**Computed effects of nanobody edits against a Roadblock/LC7 domain-containing protein from Staphylothermus**

Target, Roadblock/LC7 domain-containing protein: MSTGFAVAVIDDQGRVIDYSAPINMSFDTLREAIRLGYDMFRMINVIVKEIGYEKPRNITVKMNNYEITVFSRGSKIIVVIFSNEELIPATMNISKATMET

Starting nanobody: QVQLQESGGGLVQAGGSLRLSCAASGRTFSIDGMGWFRQAPGTEREFVAAILWRSGVTYYADSVKGRFTISIDKAKNTVYLQMNSLKPEDTAVYYCAAYELLGGDGYTRYWGQGTQVTVSS

Nothing here was tested for binding in the laboratory; every structure and every outcome is the output of a structure prediction model. Residues are numbered sequentially along each chain.

1. Design 1 altered CDR3. Assuming the binder acquired Gly103Pro, its complex with the target was predicted to be more stable than that of the starting nanobody, so the edit was carried forward. Gly103 had made only marginal contact with the target's Gln13, whereas Pro103 packed against it. Elsewhere, the binder's Phe37 gained contact with target Glu50, and its Tyr107 with target Lys49. Proline is bulkier and more rigid than glycine, which may have helped this loop hold its place.

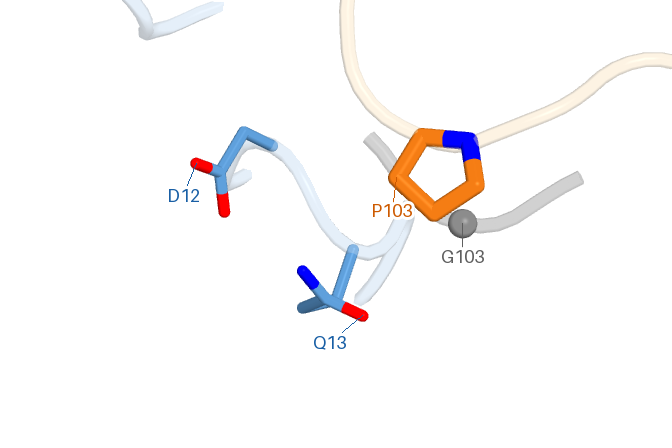
Close-up of Gly103Pro with target residues Asp12 and Gln13; the old side chain is gray, the new one orange and the target's residues blue, with the old binder laid onto the new pose. The close-ups each come from a single predicted structure, whose polar contacts are dashed; a bond that most other predictions lack is treated as absent in the text.

2. Design 2 altered CDR2. If Tyr59Asp went ahead, the best design so far was expected to remain the better binder of the target, and the edit was dropped. Tyr59 had packed on the target's Met43, Ile44 and Ile47, and its side chain had hydrogen-bonded to the backbone of target Met40. Asp59 kept no steady contact, and the predicted pose shifted. The binder's Ala50 and Val57 lost their contacts with target Ile47 and Met40, and its Tyr99 lost a hydrogen bond to Glu50. A small, charged side chain probably suits this largely nonpolar patch poorly.

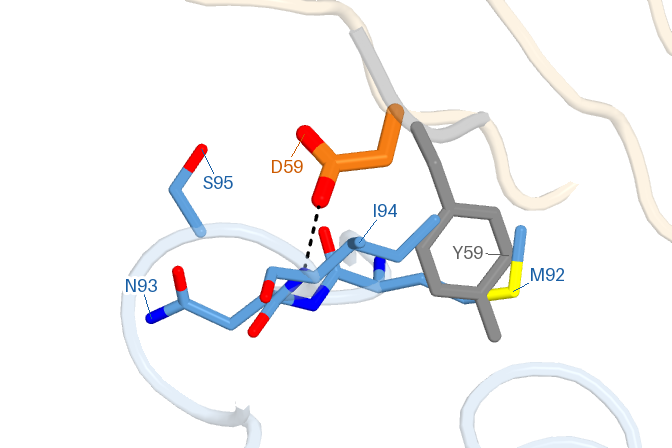
Close-up of Tyr59Asp with target residues Met92, Asn93, Ile94 and Ser95, the old binder laid onto the new pose.

3. Design 3 returned to CDR3. The binder bearing Tyr107Leu was predicted to engage the target less tightly than the best design so far did, and it was not kept. Tyr107 had packed on the target's Val46, Lys49 and Glu50 and hydrogen-bonded to Glu50; Leu107 retained only the contact with Val46. The pose shifted as well, and Tyr59 lost its hydrogen bond to the backbone of target Met40. Leucine has no hydroxyl group with which to replace the lost bond to Glu50, a likely part of the cost.

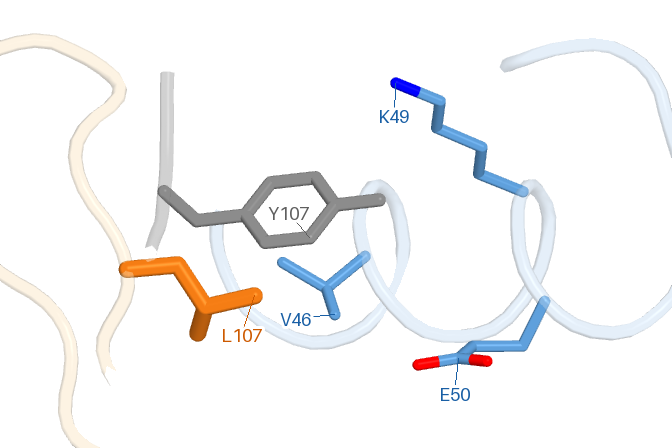
Close-up of Tyr107Leu with target residues Val46, Lys49 and Glu50.

4. Design 4 combined two CDR3 edits, Tyr99Phe and Gly104Lys. Predicted verdict: gain over the best design so far, and both edits were carried forward. Phe99 kept the packing of Tyr99 on the target's Met43, Val46 and Glu50 but gave up a hydrogen bond to Glu50. Lys104 kept a backbone-to-backbone hydrogen bond with target Asp12 and added side-chain contact there, while the backbone hydrogen bond from position 104 to Arg42 was lost. The neighboring Asp105 gained a salt bridge with Arg42. Lysine's positive charge plausibly suits the negative Asp12, but this design could not show which edit mattered.

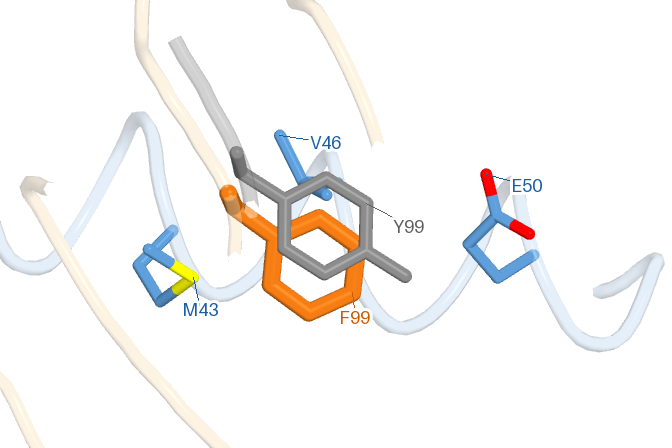
Close-up of Tyr99Phe with target residues Met43, Val46 and Glu50.

5. Design 5 altered the middle of CDR3. The Leu101Phe variant was predicted to bind the target better than the best design so far, and it took that place. Leu101 had packed only on the target's Arg42. Phe101 reached Asp39, Arg42, Met43 and Val46. The larger, aromatic side chain probably covered more of this helical surface.

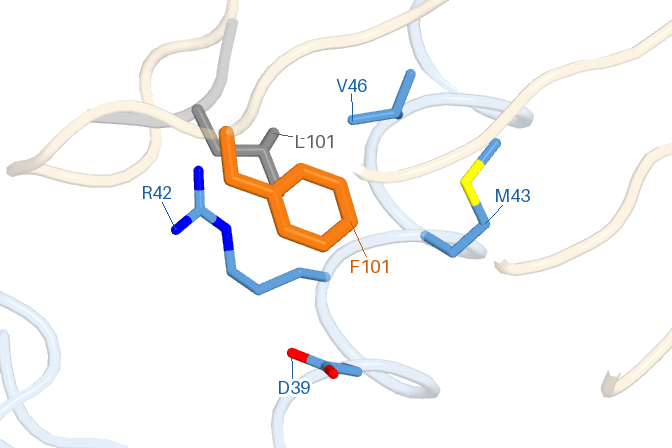
Close-up of Leu101Phe with target residues Asp39, Arg42, Met43 and Val46.

6. Design 6 altered CDR2. Assuming the binder acquired Val57Phe, the complex was predicted to be more stable than that of the best design so far, and the edit was carried forward. Val57 had packed on the target's Met40; Phe57 kept that contact and added Val61. The gain is consistent with a larger nonpolar side chain burying more nonpolar surface.

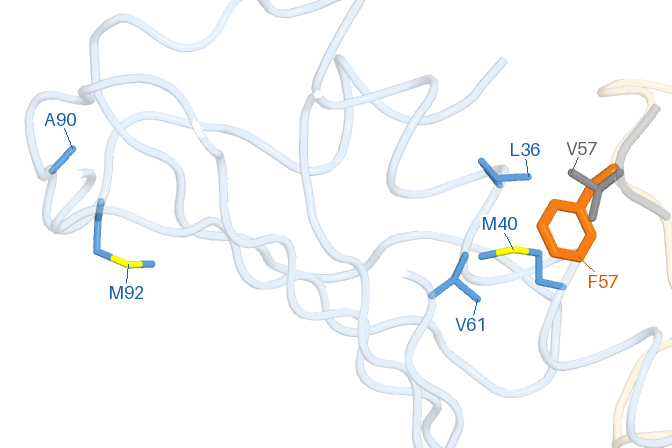
Close-up of Val57Phe with target residues Leu36, Met40, Val61, Ala90 and Met92.

7. Design 7 altered the same CDR2 position. If Phe57Leu went ahead, the best design so far was expected to remain the better binder, so Phe57 stayed. Leu57 lost contact with both Met40 and Val61 of the target and packed on Leu36 instead. The binder's Arg45 gained a hydrogen bond to the backbone of target Glu50, apparently without making up the difference. Leucine is nonpolar too, so its smaller size is the likelier shortcoming.

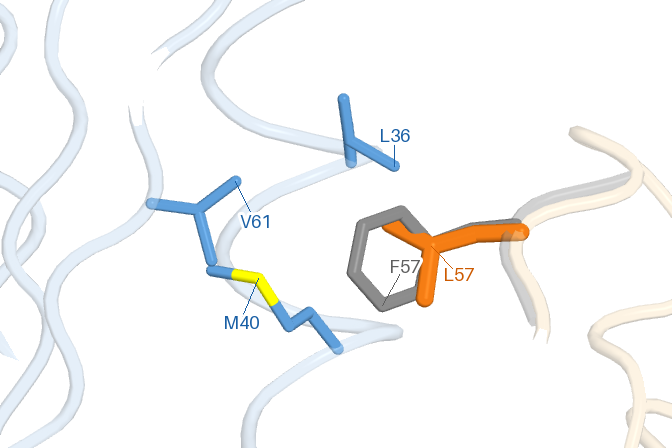
Close-up of Phe57Leu with target residues Leu36, Met40 and Val61.

8. Design 8 altered CDR3. The binder bearing Phe101Tyr was predicted to engage the target far less tightly than the best design so far did, and it was rejected. Phe101 had packed on the target's Asp39, Arg42, Met43 and Val46, but Tyr101 touched only Arg42. The pose shifted, and Asp105 lost its salt bridge with Arg42, although the binder's Arg54 gained one with Asp39. The side chains differ by one hydroxyl group, so the added polarity may have been poorly tolerated here.

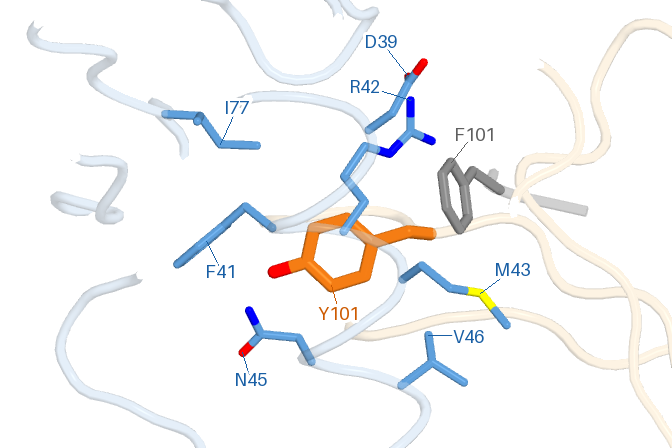
Close-up of Phe101Tyr with target residues Asp39, Phe41, Arg42, Met43, Asn45, Val46 and Ile77.

9. Design 9 paired Tyr59Phe in CDR2 with Tyr107Leu in CDR3. Predicted verdict: large loss against the best design so far, which stood. Tyr59 had hydrogen-bonded to the backbone of target Met40 and packed on Met43, Ile44 and Ile47; Tyr107 had hydrogen-bonded to Glu50 and packed on Val46, Lys49 and Glu50. The model could not place the variant confidently, so its new contacts cannot be read. Both edits removed a hydroxyl group, which may have contributed, but their separate shares are unknown.

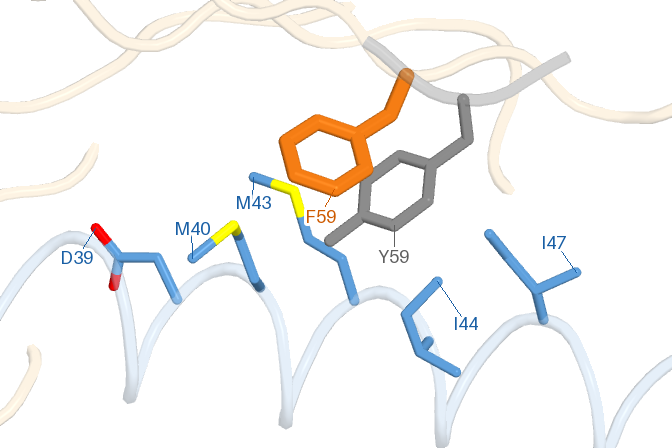
Close-up of Tyr59Phe with target residues Asp39, Met40, Met43, Ile44 and Ile47.

10. Design 10 altered CDR2. The Tyr59His variant was predicted to bind the target worse than the best design so far, and it was not adopted. His59 kept only the packing on target Ile44, losing Met43, Ile47 and the hydrogen bond to the backbone of Met40. Phe57 and Ala50 of the binder gained contacts with target Met43, and Phe57 also met Leu36, but Phe99 lost Met43 and Glu50. Histidine is aromatic but smaller and more polar than tyrosine, which may explain the thinner contact.

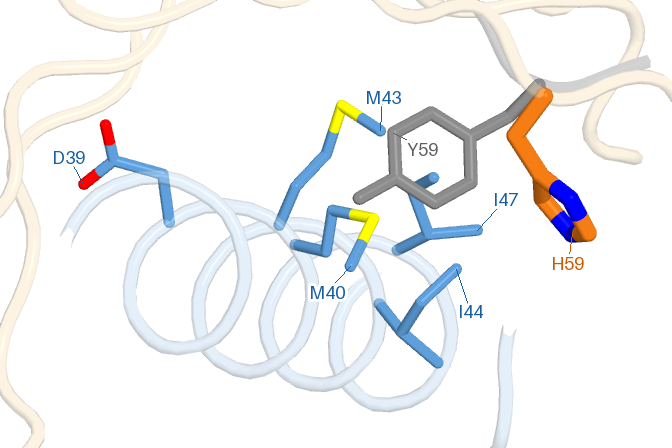
Close-up of Tyr59His with target residues Asp39, Met40, Met43, Ile44 and Ile47.

11. Design 11 restored the starting residue at one CDR3 position. Assuming the binder acquired Pro103Gly, the complex was predicted to be much less stable than that of the best design so far, and proline was retained. Pro103 had packed on the target's Gln13; with Gly103 no pose was predicted with confidence. Glycine's greater flexibility is a possible cause, since the single lost contact seems small beside so large an effect.

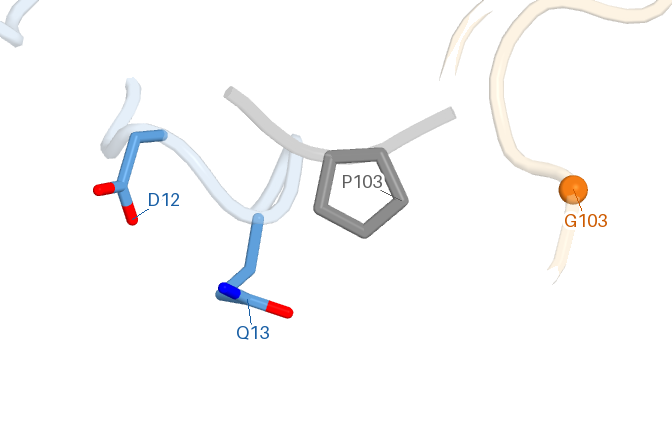
Close-up of Pro103Gly with target residues Asp12 and Gln13, the variant laid onto the earlier design's pose.

12. Design 12 restored the neighboring CDR3 residue. If Lys104Gly went ahead, the best design so far was expected to be matched as a binder of the target; with no gain, it was left unchanged. Gly104 kept the backbone-to-backbone hydrogen bond with target Asp12 but lost the side-chain packing there. Its backbone gained a hydrogen bond to target Arg42, while Asp105 lost its salt bridge with the same residue. One polar contact with Arg42 may have offset the other.

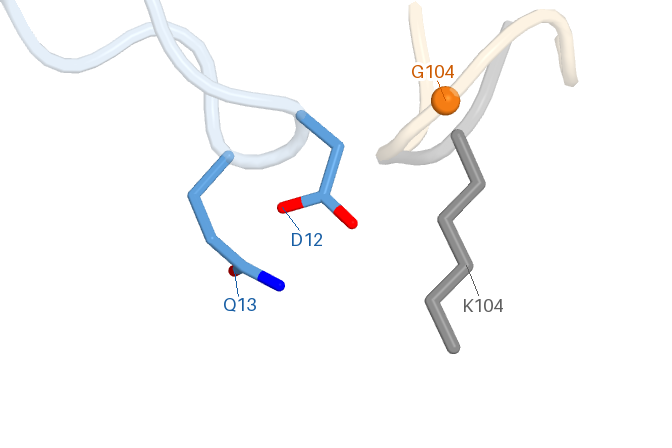
Close-up of Lys104Gly with target residues Asp12 and Gln13.

13. Design 13 altered the next CDR3 residue. The binder bearing Asp105Glu was predicted to engage the target about as tightly as the best design so far did, and it was not carried forward. Asp105 had formed salt bridges with the target's Arg42 and Lys55; Glu105 kept only the one with Lys55. Both side chains carry a negative charge, which probably accounts for the small effect.

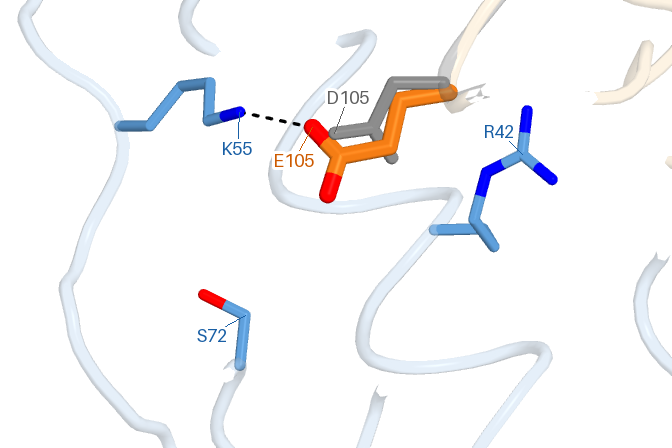
Close-up of Asp105Glu with target residues Arg42, Lys55 and Ser72.

14. Design 14 altered CDR2. Predicted verdict for Phe57Arg: large loss, and the best design so far stood. Phe57 had packed on the target's Met40 and Val61. With Arg57 the model found no pose it could support. A positively charged side chain is probably a poor match for these two nonpolar residues.

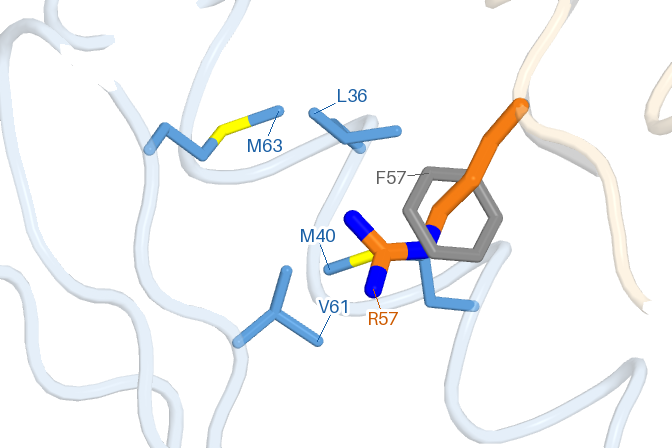
Close-up of Phe57Arg with target residues Leu36, Met40, Val61 and Met63, the variant laid onto the earlier design's pose.

15. Design 15 joined Phe57Pro in CDR2 to Tyr107His in CDR3. This variant was predicted to bind the target far worse than the best design so far, and neither edit was kept. Before the change, Phe57 had packed on the target's Met40 and Val61, and Tyr107 had packed on Val46, Lys49 and Glu50 and hydrogen-bonded to Glu50. No confident placement followed, so the contacts cannot apportion the loss. Proline lacks phenylalanine's aromatic ring, which may be one factor.

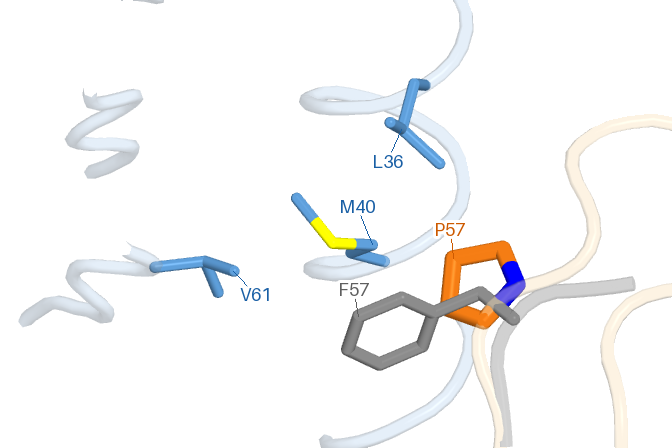
Close-up of Phe57Pro with target residues Leu36, Met40 and Val61, the variant laid onto the earlier design's pose.

16. Design 16 joined two CDR3 edits, Phe101Ser and Arg109Met. Assuming the binder acquired both, the complex was predicted to be much less stable than that of the best design so far, and both were discarded. Ser101 made only slight contact with target Arg42, where Phe101 had also packed on Asp39, Met43 and Val46. Met109 packed on Val46 and Glu50 but lost Arg109's salt bridge with Glu50. Tyr59 also lost its hydrogen bond to the backbone of target Met40. Serine is small and polar, a plausible handicap, though the pair leaves the shares unsettled.

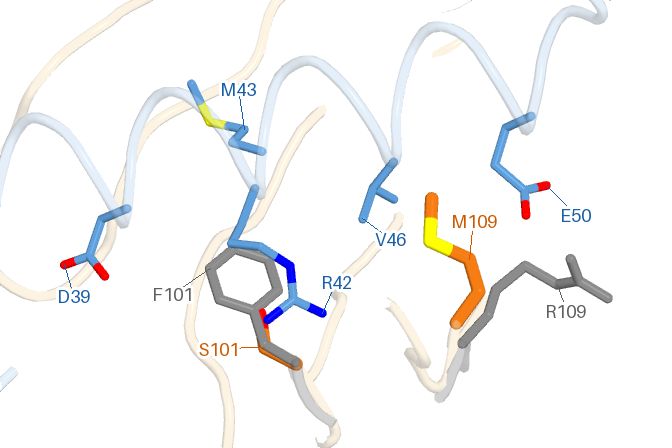
Close-up of Phe101Ser and Arg109Met with target residues Asp39, Arg42, Met43, Val46 and Glu50.

17. Design 17 altered CDR3 position 101 alone. If Phe101Asn went ahead, the best design so far was expected to remain much the better binder, and Phe101 was retained. Its packing on the target's Asp39, Arg42, Met43 and Val46 had no confident counterpart with Asn101. Asparagine is polar and lacks an aromatic ring, so it probably could not replace that contact.

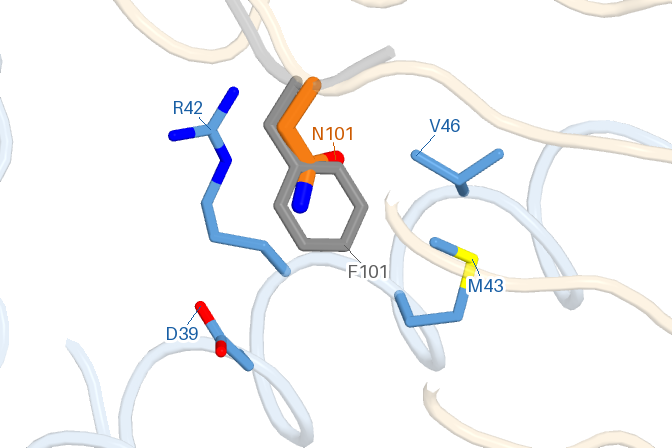
Close-up of Phe101Asn with target residues Asp39, Arg42, Met43 and Val46.

The overall best was design 6, which carried Val57Phe, Tyr99Phe, Leu101Phe, Gly103Pro and Gly104Lys and was predicted to bind far better than the starting nanobody.

Final nanobody: QVQLQESGGGLVQAGGSLRLSCAASGRTFSIDGMGWFRQAPGTEREFVAAILWRSGFTYYADSVKGRFTISIDKAKNTVYLQMNSLKPEDTAVYYCAAFEFLPKDGYTRYWGQGTQVTVSS

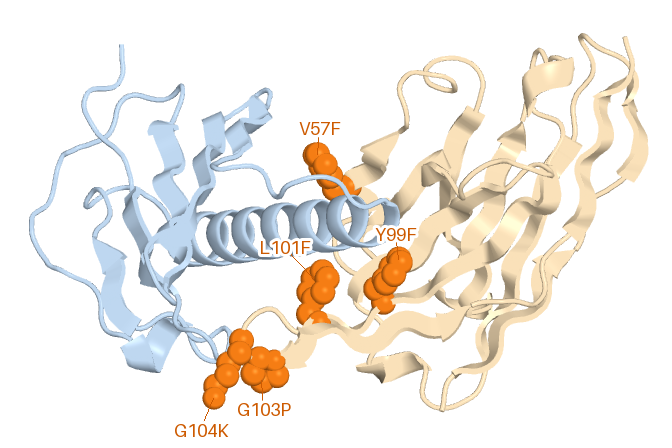
The whole final complex, with the target pale blue, the binder pale orange and the side chains that differ from the start shown as orange spheres.

The predictions favor a binder that covers the target's nonpolar helical surface with aromatic side chains and places polar groups at its edges. Binder position 101 carried much of the interface: phenylalanine was favored over leucine, while tyrosine and asparagine were strongly disfavored, as was serine when paired with Arg109Met. Position 57 also favored phenylalanine, which met target Met40 and Val61; valine and leucine were weaker, and arginine should be avoided. Proline there failed only alongside Tyr107His, so its own effect is unsettled.

Positions 59 and 107 each favored tyrosine, which combined packing with a hydrogen bond, to the backbone of target Met40 and to Glu50 respectively. Aspartate and histidine were worse at 59, and leucine was worse at 107. Phenylalanine at 59 was tried only together with Tyr107Leu. At position 103, proline was favored over glycine in both directions of the exchange.

Positions 104 and 105 were more forgiving: lysine and glycine were predicted to be about equal at 104, as were the acidic aspartate and glutamate at 105, facing target Lys55. Phe99 arrived together with Lys104, so its benefit is likely but not isolated. Arg109 formed a salt bridge with target Glu50 and seems worth keeping, although its removal was never tested alone.